The starting design was a 66-residue helical minibinder that lay with its second and third helices against a bacterial Cof-like hydrolase. All structures and effects described here came from a prediction model, not from measurement, and real binding may differ.

Target sequence: MIAPEPTQYQMVFCDIDGTLLDSTHRISPGTRQKIQELDRIGIPFILVSARMPSAIFPLQRELGIKAPIVCYSGALILNEHGDPVKTVGIDRGKAILIDDFVKREWKDVCCSAYCHRDWISDNIHDRWIMQEQSITASVPKEGKISDFVPQKGQVHKLLCMGKAGAIADLTHALKESFSGLSVYCSKDTYLEIMNEAASKSGAVKHLCEAYGIPMEATVSFGDNFNDIDMLLATGTCFAMGNAPPEVKRQVRNVTEDNDHEGVLAGLEQLNFAENRI

Starting binder sequence: MSSSSNDEIIQQFEQLFEQNQPFFPPSLRQWLQRFYARALRDGHGELPYLLQWLQDFERRRRRRRR

Predicted complex (target, then binder):
């Protein structure tokens, strides 16, 4: 039996938090150097994250690369120039209805919206908005969804913040009242609302099609449950050593943890197809 | 022209609301009535979105009954 030829990989998809970044929120010099080497031979290195664009672009600039980025866990794909090329968001009109539903029926819950580079709140002095701003260093814009989102545009995420009991009740009510939504608690006090069709694996598929690269020739890195769909979609993948055991058991490979250059270690195990730039 | 379009949207919404009313959770029913009342009072810009939402609700409800 003749062994198959080793795969020559052509594209990398990499999560940020707990994956590319170490526990001090930095990229190791060795990892950065390897990513730059891949960029020089024409291998796209795609950051795939739940973050908004303004929280992803600085890392891409630090890496010194130009590539598409996947924002809001697949709800928004931006090209290397920062232009939207794919959106899987909540239609503007539907987002306005959800926002009004929350604000009118759960008055103790703060609701805000994310569209492209904008974080939109009708009260930027709300204690929940100020808390989230201090945690993320993101700057909200004051106004309504209709002030910032074009008529045919989409809202990539709604963020509701409040006391845990109210968030639990609101979660139930949203699931009963609206279809086509992912309604997910990132904390006891935080509820994130997105289009249910938004996924990291959907973004991987879209970018592979756009580049004409078979998914079999791609690799992904991730560390958590929200990465599993992406990790299973690419030709090969690495779960980070810091990933939960349940994630590690579901995927092909495990690499070192994020404090021991796990991304670099995984990349060095692979052969990459040199492309002209 | 826009008043004619708004009248058509209003008529469609009221018809669909009555047809789907027994299937709304109570909090949703109250919110729909209040939102609709505000939209009629303050301007009709959100009525097309509300109508579309209600049409989607009806389609989802009928699909589940199959």

Binder residues Leu28, Trp31, Phe35, Leu50 and Trp53 covered a largely hydrophobic patch formed by target Leu97, Phe101, Ser177 and Phe178. Beside it, binder Arg34 and Arg38 paired with target Glu105 and Asp100. Below, residues numbered up to 66 belong to the binder and higher numbers to the target. Each variant was made from the best design at that point, called the template.

Y49D+R60K changed Tyr49, which rested on Gly93, and Arg60, which lay against Ser179. Its predicted binding was judged better than the starting design's, and it became the template. Both contacts persisted, and Lys60 added a possibly helpful hydrogen bond to the Lys175 backbone.

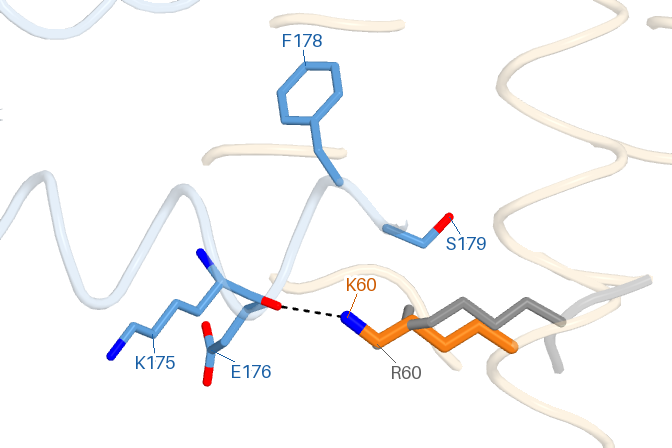
R60K is shown near target Lys175 and Ser179, with the old side chain gray, the new one orange and target residues blue. The close-ups each come from a single predicted structure, whose polar contacts are dashed; the text follows the consensus of the predictions, so the two can differ.

L28W+R38Y replaced Leu28, which touched Ser177, and Arg38, which paired with Asp100 beside the like-charged Arg104. Predicted binding dropped sharply. The binder could not be placed reliably, so crowding by the larger tryptophan was only a conjecture.

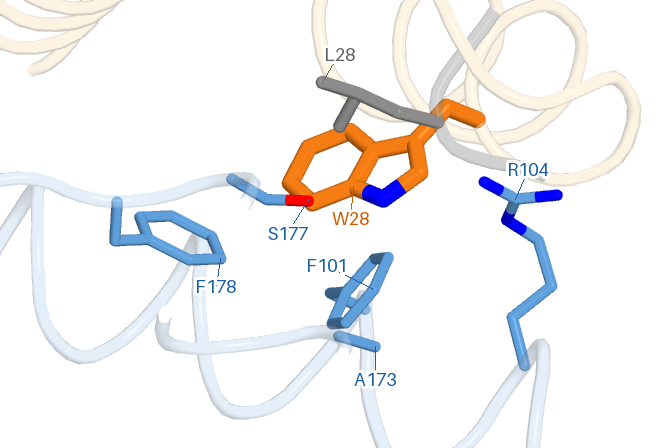
L28W is shown with target Phe101, Ser177 and Phe178.

F35H+D49M altered Phe35, which lay on Leu97 and Asp100, and Asp49, which met Gly93. Modelled binding suffered badly. No dependable arrangement emerged, although polar histidine may have been a poor cover for Leu97.

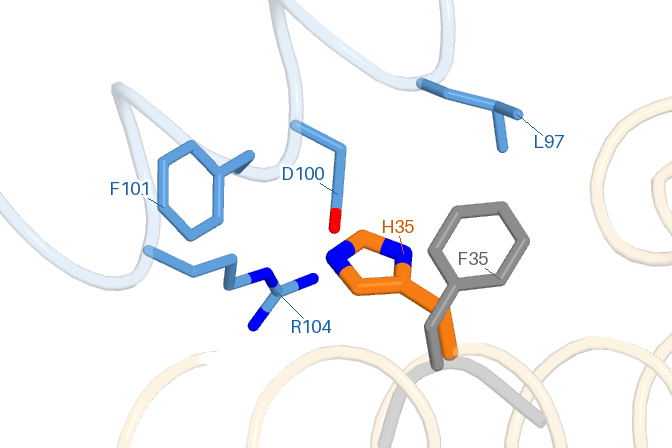
F35H is overlaid on the template's pose near target Leu97 and Asp100.

P25L+E46L changed two loop residues, Pro25 and Glu46, which only grazed Glu176 and Ile96, respectively. The pair was predicted to strengthen binding greatly and was carried forward. Leu25 settled against Ala173 and Glu176, while Leu46 brushed Gly93 and Ile96. Elsewhere, Phe57 reached Ser177, and hydrogen bonds joined Gln30 to Glu105 and Lys60 to the Phe178 backbone, although Arg34 lost its salt bridge and Trp53 left Leu97. Added nonpolar surface at the rim plausibly helped, but neither mutation was tested alone.

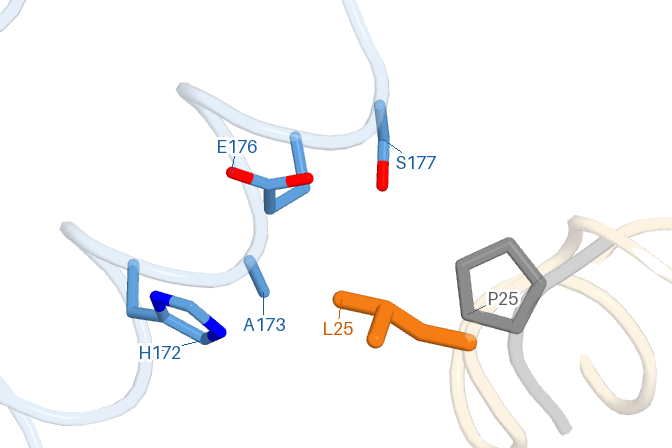
P25L is shown with target Ala173 and Glu176.

L50M+D56N replaced Leu50, which sat on Leu97, and Asp56, which skimmed Ser179. Computed binding got much worse. The complex was too uncertain for its contacts to explain why.

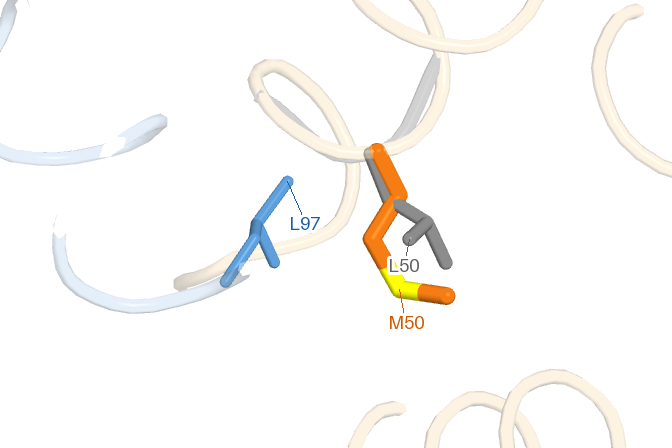
L50M is overlaid on the template's pose beside target Leu97.

Q15A+F35R changed Gln15, which had no stable target contact, and Phe35, the partner of Leu97 and Asp100. The variant was predicted to underperform the template by a wide margin. Its placement was unreliable, but as with histidine, a polar replacement for Phe35 may have suited Leu97 poorly.

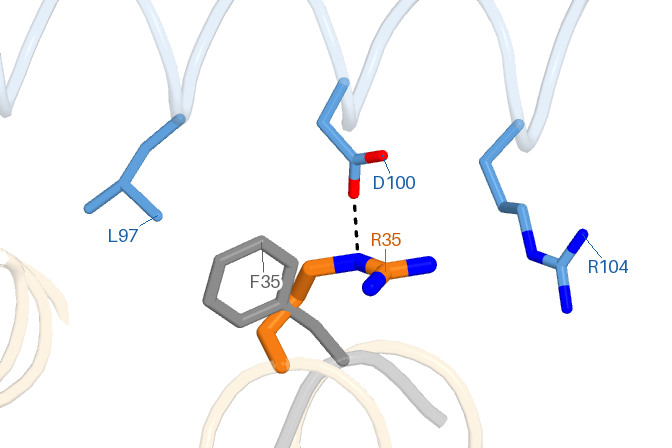
F35R is shown with target Leu97, Asp100 and Arg104.

E14A+L28F altered Glu14, which made no lasting contact, and Leu28, which lay against Phe101 and Ser177. Predicted binding was judged worse than the template's. Phe28 kept those neighbours and added Phe178, while Arg34 replaced Gln30 as a partner of Glu105. The contacts did not explain the decline, though the ring may have fitted less comfortably than leucine.

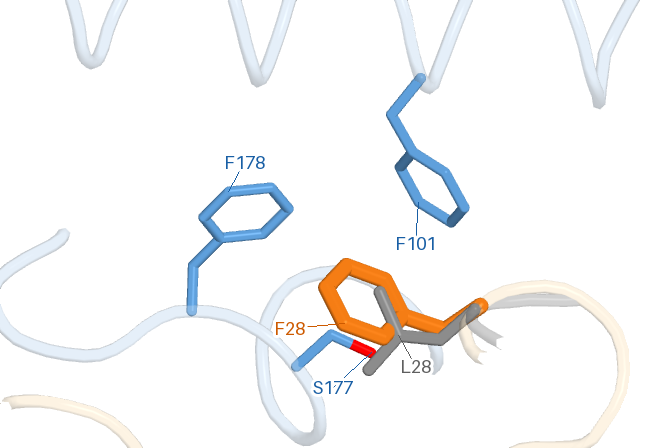
L28F is shown with target Phe101, Ser177 and Phe178.

R34M+F57Y replaced Arg34, then only just in reach of Glu105, and Phe57, which rested on Ser177. Modelled binding stayed about level, and the template was kept. Tyr57 still met Ser177, and Met34 found no steady partner. Ser27 moved against Glu105, while Gln30 lost its hydrogen bond and Arg38 its packing against Arg104. Arg34 thus appeared dispensable in this template.

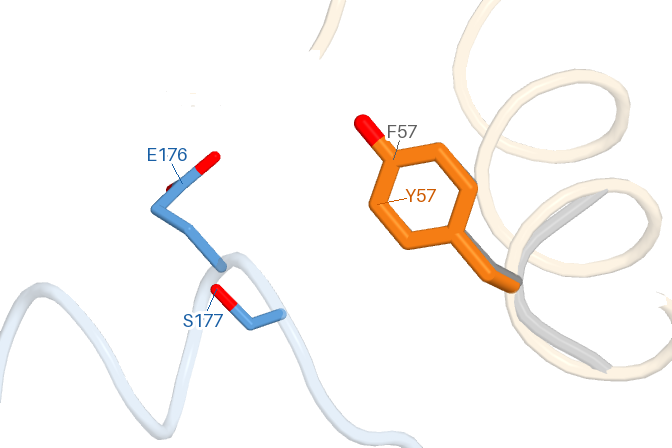
F57Y is shown with target Glu176 and Ser177.

S27E+R38K changed Ser27, which lightly touched Phe101, Glu105 and Trp106, and Arg38, which bridged to Asp100 and leaned on Arg104. Predicted binding was essentially unaffected, and neither mutation was retained. Glu27 lay against Glu105 and Trp106, while Lys38 lost the salt bridge but stayed near the positive Arg104. The effects may have been small or may have cancelled.

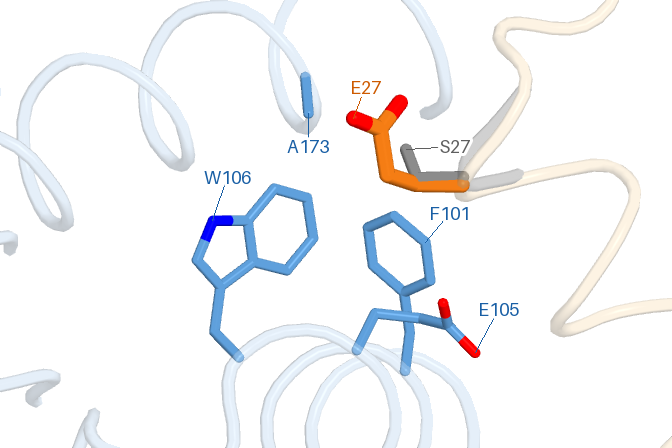
S27E is shown with target Phe101, Glu105 and Trp106.

R38E+W53V reversed the charge of Arg38, next to Asp100 and Arg104, and shrank Trp53, which touched Phe178 and hydrogen-bonded to the Ser177 backbone. The pair was predicted to strengthen binding and entered the template. Glu38 formed a salt bridge with Arg104, and Val53 still reached Phe178. Ser27 settled on Phe101 and Glu105, and Arg34 regained its bridge to Glu105. Turning repulsion from Arg104 into attraction probably helped, although the valine's share could not be separated.

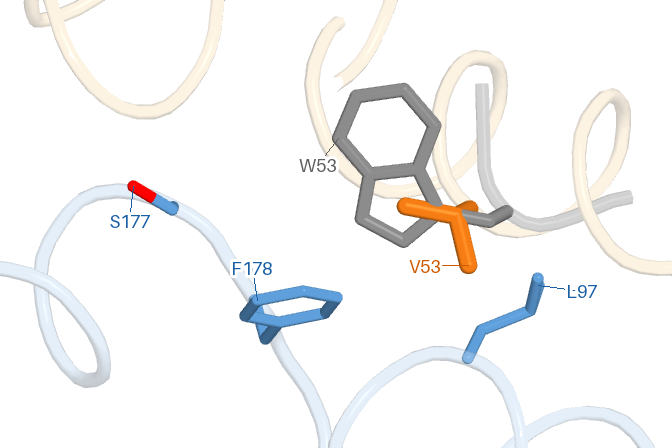
W53V is shown with target Leu97, Ser177 and Phe178.

L46M+V53I replaced Leu46, by then seated on Ile96 and Leu97, and Val53, which met Phe178. Computed binding stayed roughly where it was, leaving the template in place. Both residues kept these contacts, with Met46 adding Gly93 and Ile53 adding Lys94, which suggested that similar aliphatic side chains were tolerated.

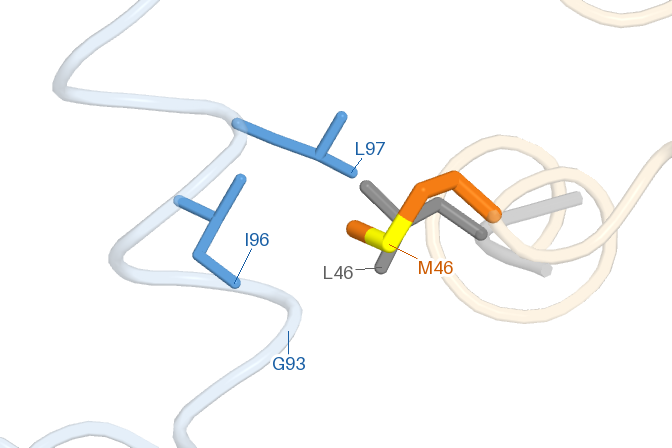
L46M is shown with target Gly93, Ile96 and Leu97.

L50F+R64K changed Leu50, on Leu97, and Arg64, which formed a salt bridge with Glu176. The variant fell far short of the template in predicted binding. Both interactions survived, and only the contact of Lys60 with Ser179 disappeared, which hardly explained so large a drop. Together with the L50M variant, it hinted that leucine's shape mattered at position 50.

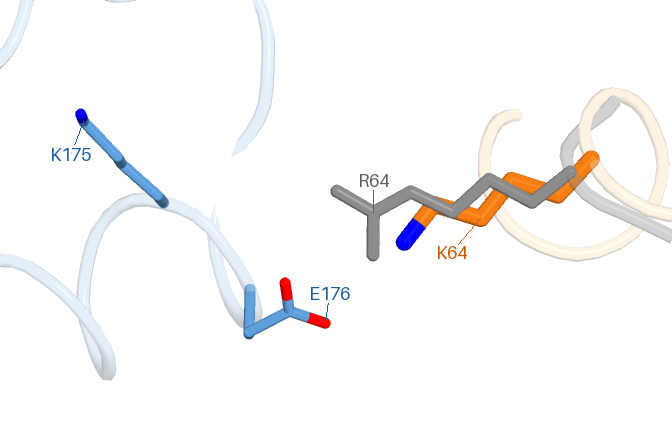
R64K is shown with target Lys175 and Glu176.

L28V+L46F altered Leu28, against Ser177, and Leu46, against Ile96 and Leu97. Modelled binding was judged far worse. Val28 touched Phe101 and Ser177, but Phe46 held only Ile96. Trp31 gained Phe178, while Ser27 left Phe101. Poorer cover of Leu97 or the altered branching at position 28 may have been responsible.

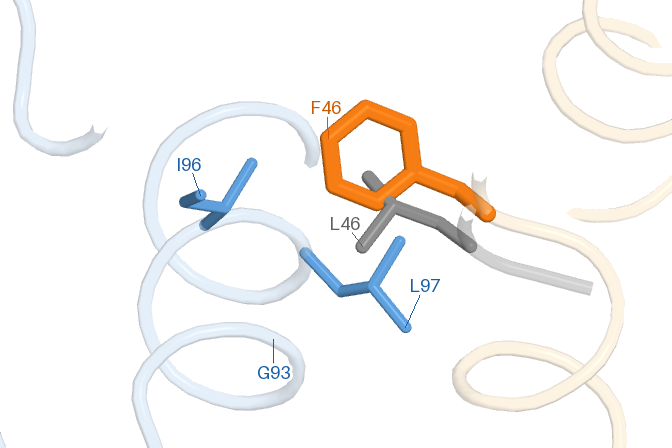
L46F is shown with target Gly93, Ile96 and Leu97.

D56E+E58D lengthened Asp56, which grazed Ser179, and shortened Glu58, which had no regular target partner. Predicted binding stayed about level, so the template stood. Asp58 remained unengaged, and Glu56 formed a salt bridge with Lys94, perhaps too exposed to water to add much.

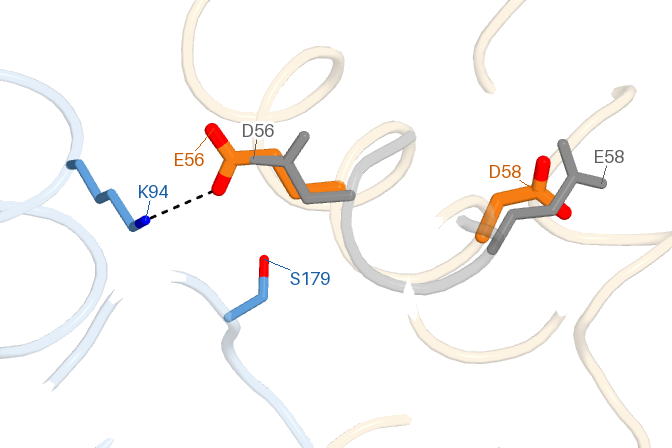
D56E+E58D is shown with target Lys94 and Ser179.

W31F+L46V replaced Trp31, which contacted Leu97, Phe101, Arg104 and Glu105 and hydrogen-bonded to Asp100, and Leu46, which covered Ile96 and Leu97. Computed binding suffered heavily. Phe31 kept the same neighbours but could not donate the hydrogen bond, Val46 lost steady contact, and Lys60 left Ser179. These losses apparently outweighed new contacts of Phe35 with Arg104 and Asp49 with Leu97.

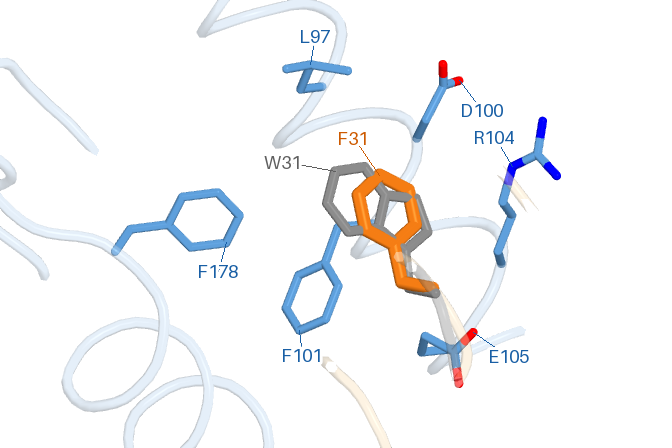
W31F is shown with target Leu97, Asp100, Phe101, Arg104 and Glu105.

V53A+D56M changed Val53, on Phe178, and Asp56, at the fringe of Ser179. The pair was predicted to weaken binding severely. Met56 lay against Ser179, but Ala53 lost Phe178 and merely brushed Leu97, and Ser27 left Phe101. Alanine was probably too short for a contact that tryptophan, valine and isoleucine had all made.

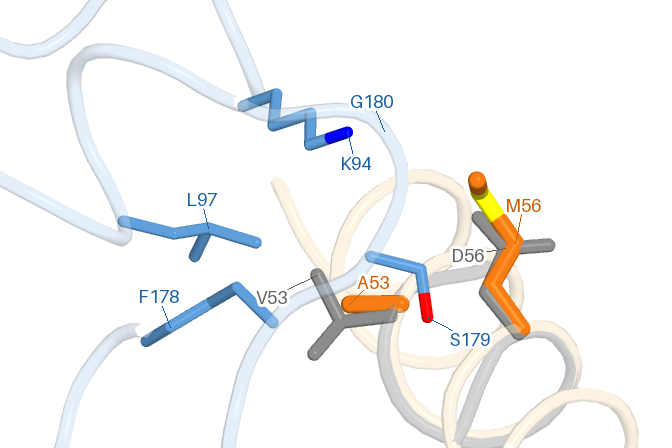
V53A+D56M is shown with target Leu97, Phe178 and Ser179.

Q30N+K60R replaced Gln30, hydrogen-bonded to Glu105, and Lys60, which touched Ser179 and bonded to the backbone of Lys175 and Phe178. Predicted binding remained about where it was, and the pair was not adopted. Asn30 scarcely reached Glu105, while Arg60 added a backbone hydrogen bond at Glu176, possibly in compensation.

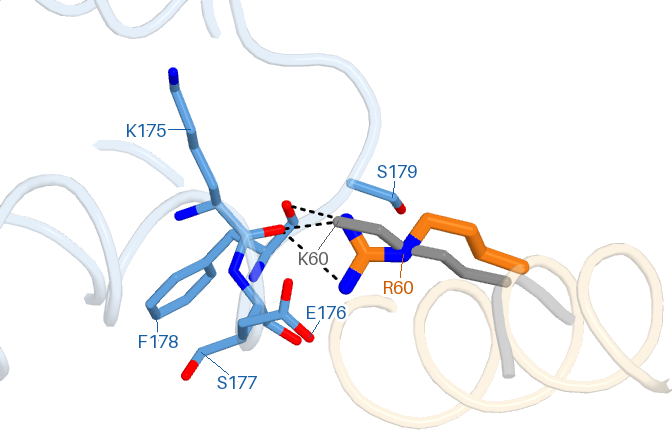
K60R is shown with target Lys175, Glu176, Phe178 and Ser179.

The best design overall carried P25L+R38E+E46L+Y49D+W53V+R60K. Its interface was modelled with confidence, and its predicted binding was far better than that of the starting design.

Final binder sequence: MSSSSNDEIIQQFEQLFEQNQPFFLPSLRQWLQRFYAEALRDGHGLLPDLLQVLQDFERKRRRRRR

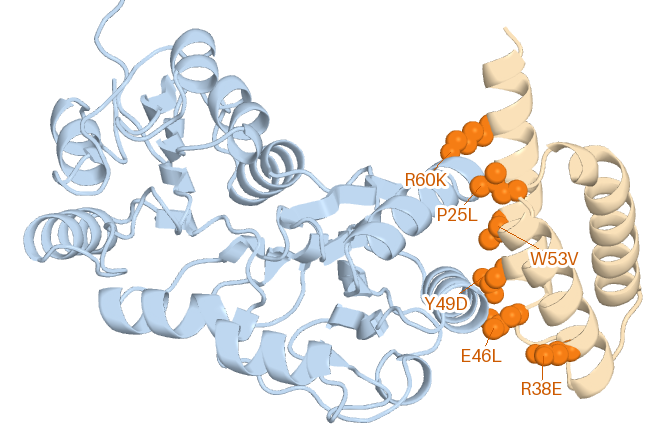
The final complex is shown with the target pale blue, the binder pale orange and the side chains that differ from the start as orange spheres.

Because mutations came in pairs, preferences at single positions remained inferences. The predictions favored a hydrophobic centre on the binder: Trp31 spanning target Leu97 and Phe101 while bonding to Asp100, Phe35 and Leu50 on Leu97, Leu28 on Ser177, and valine or isoleucine at position 53 against Phe178. At the rim, they favored leucine at 25, leucine or methionine at 46, glutamate at 38 facing target Arg104, and lysine or arginine at 60 to bond with the target backbone. Extra peripheral contacts from positions 27 and 56 brought no evident gain. The changes to avoid, by these predictions, were polar residues at 35, replacement of Leu28, Trp31 or Leu50 even by other hydrophobic residues, phenylalanine or valine at 46, and alanine at 53.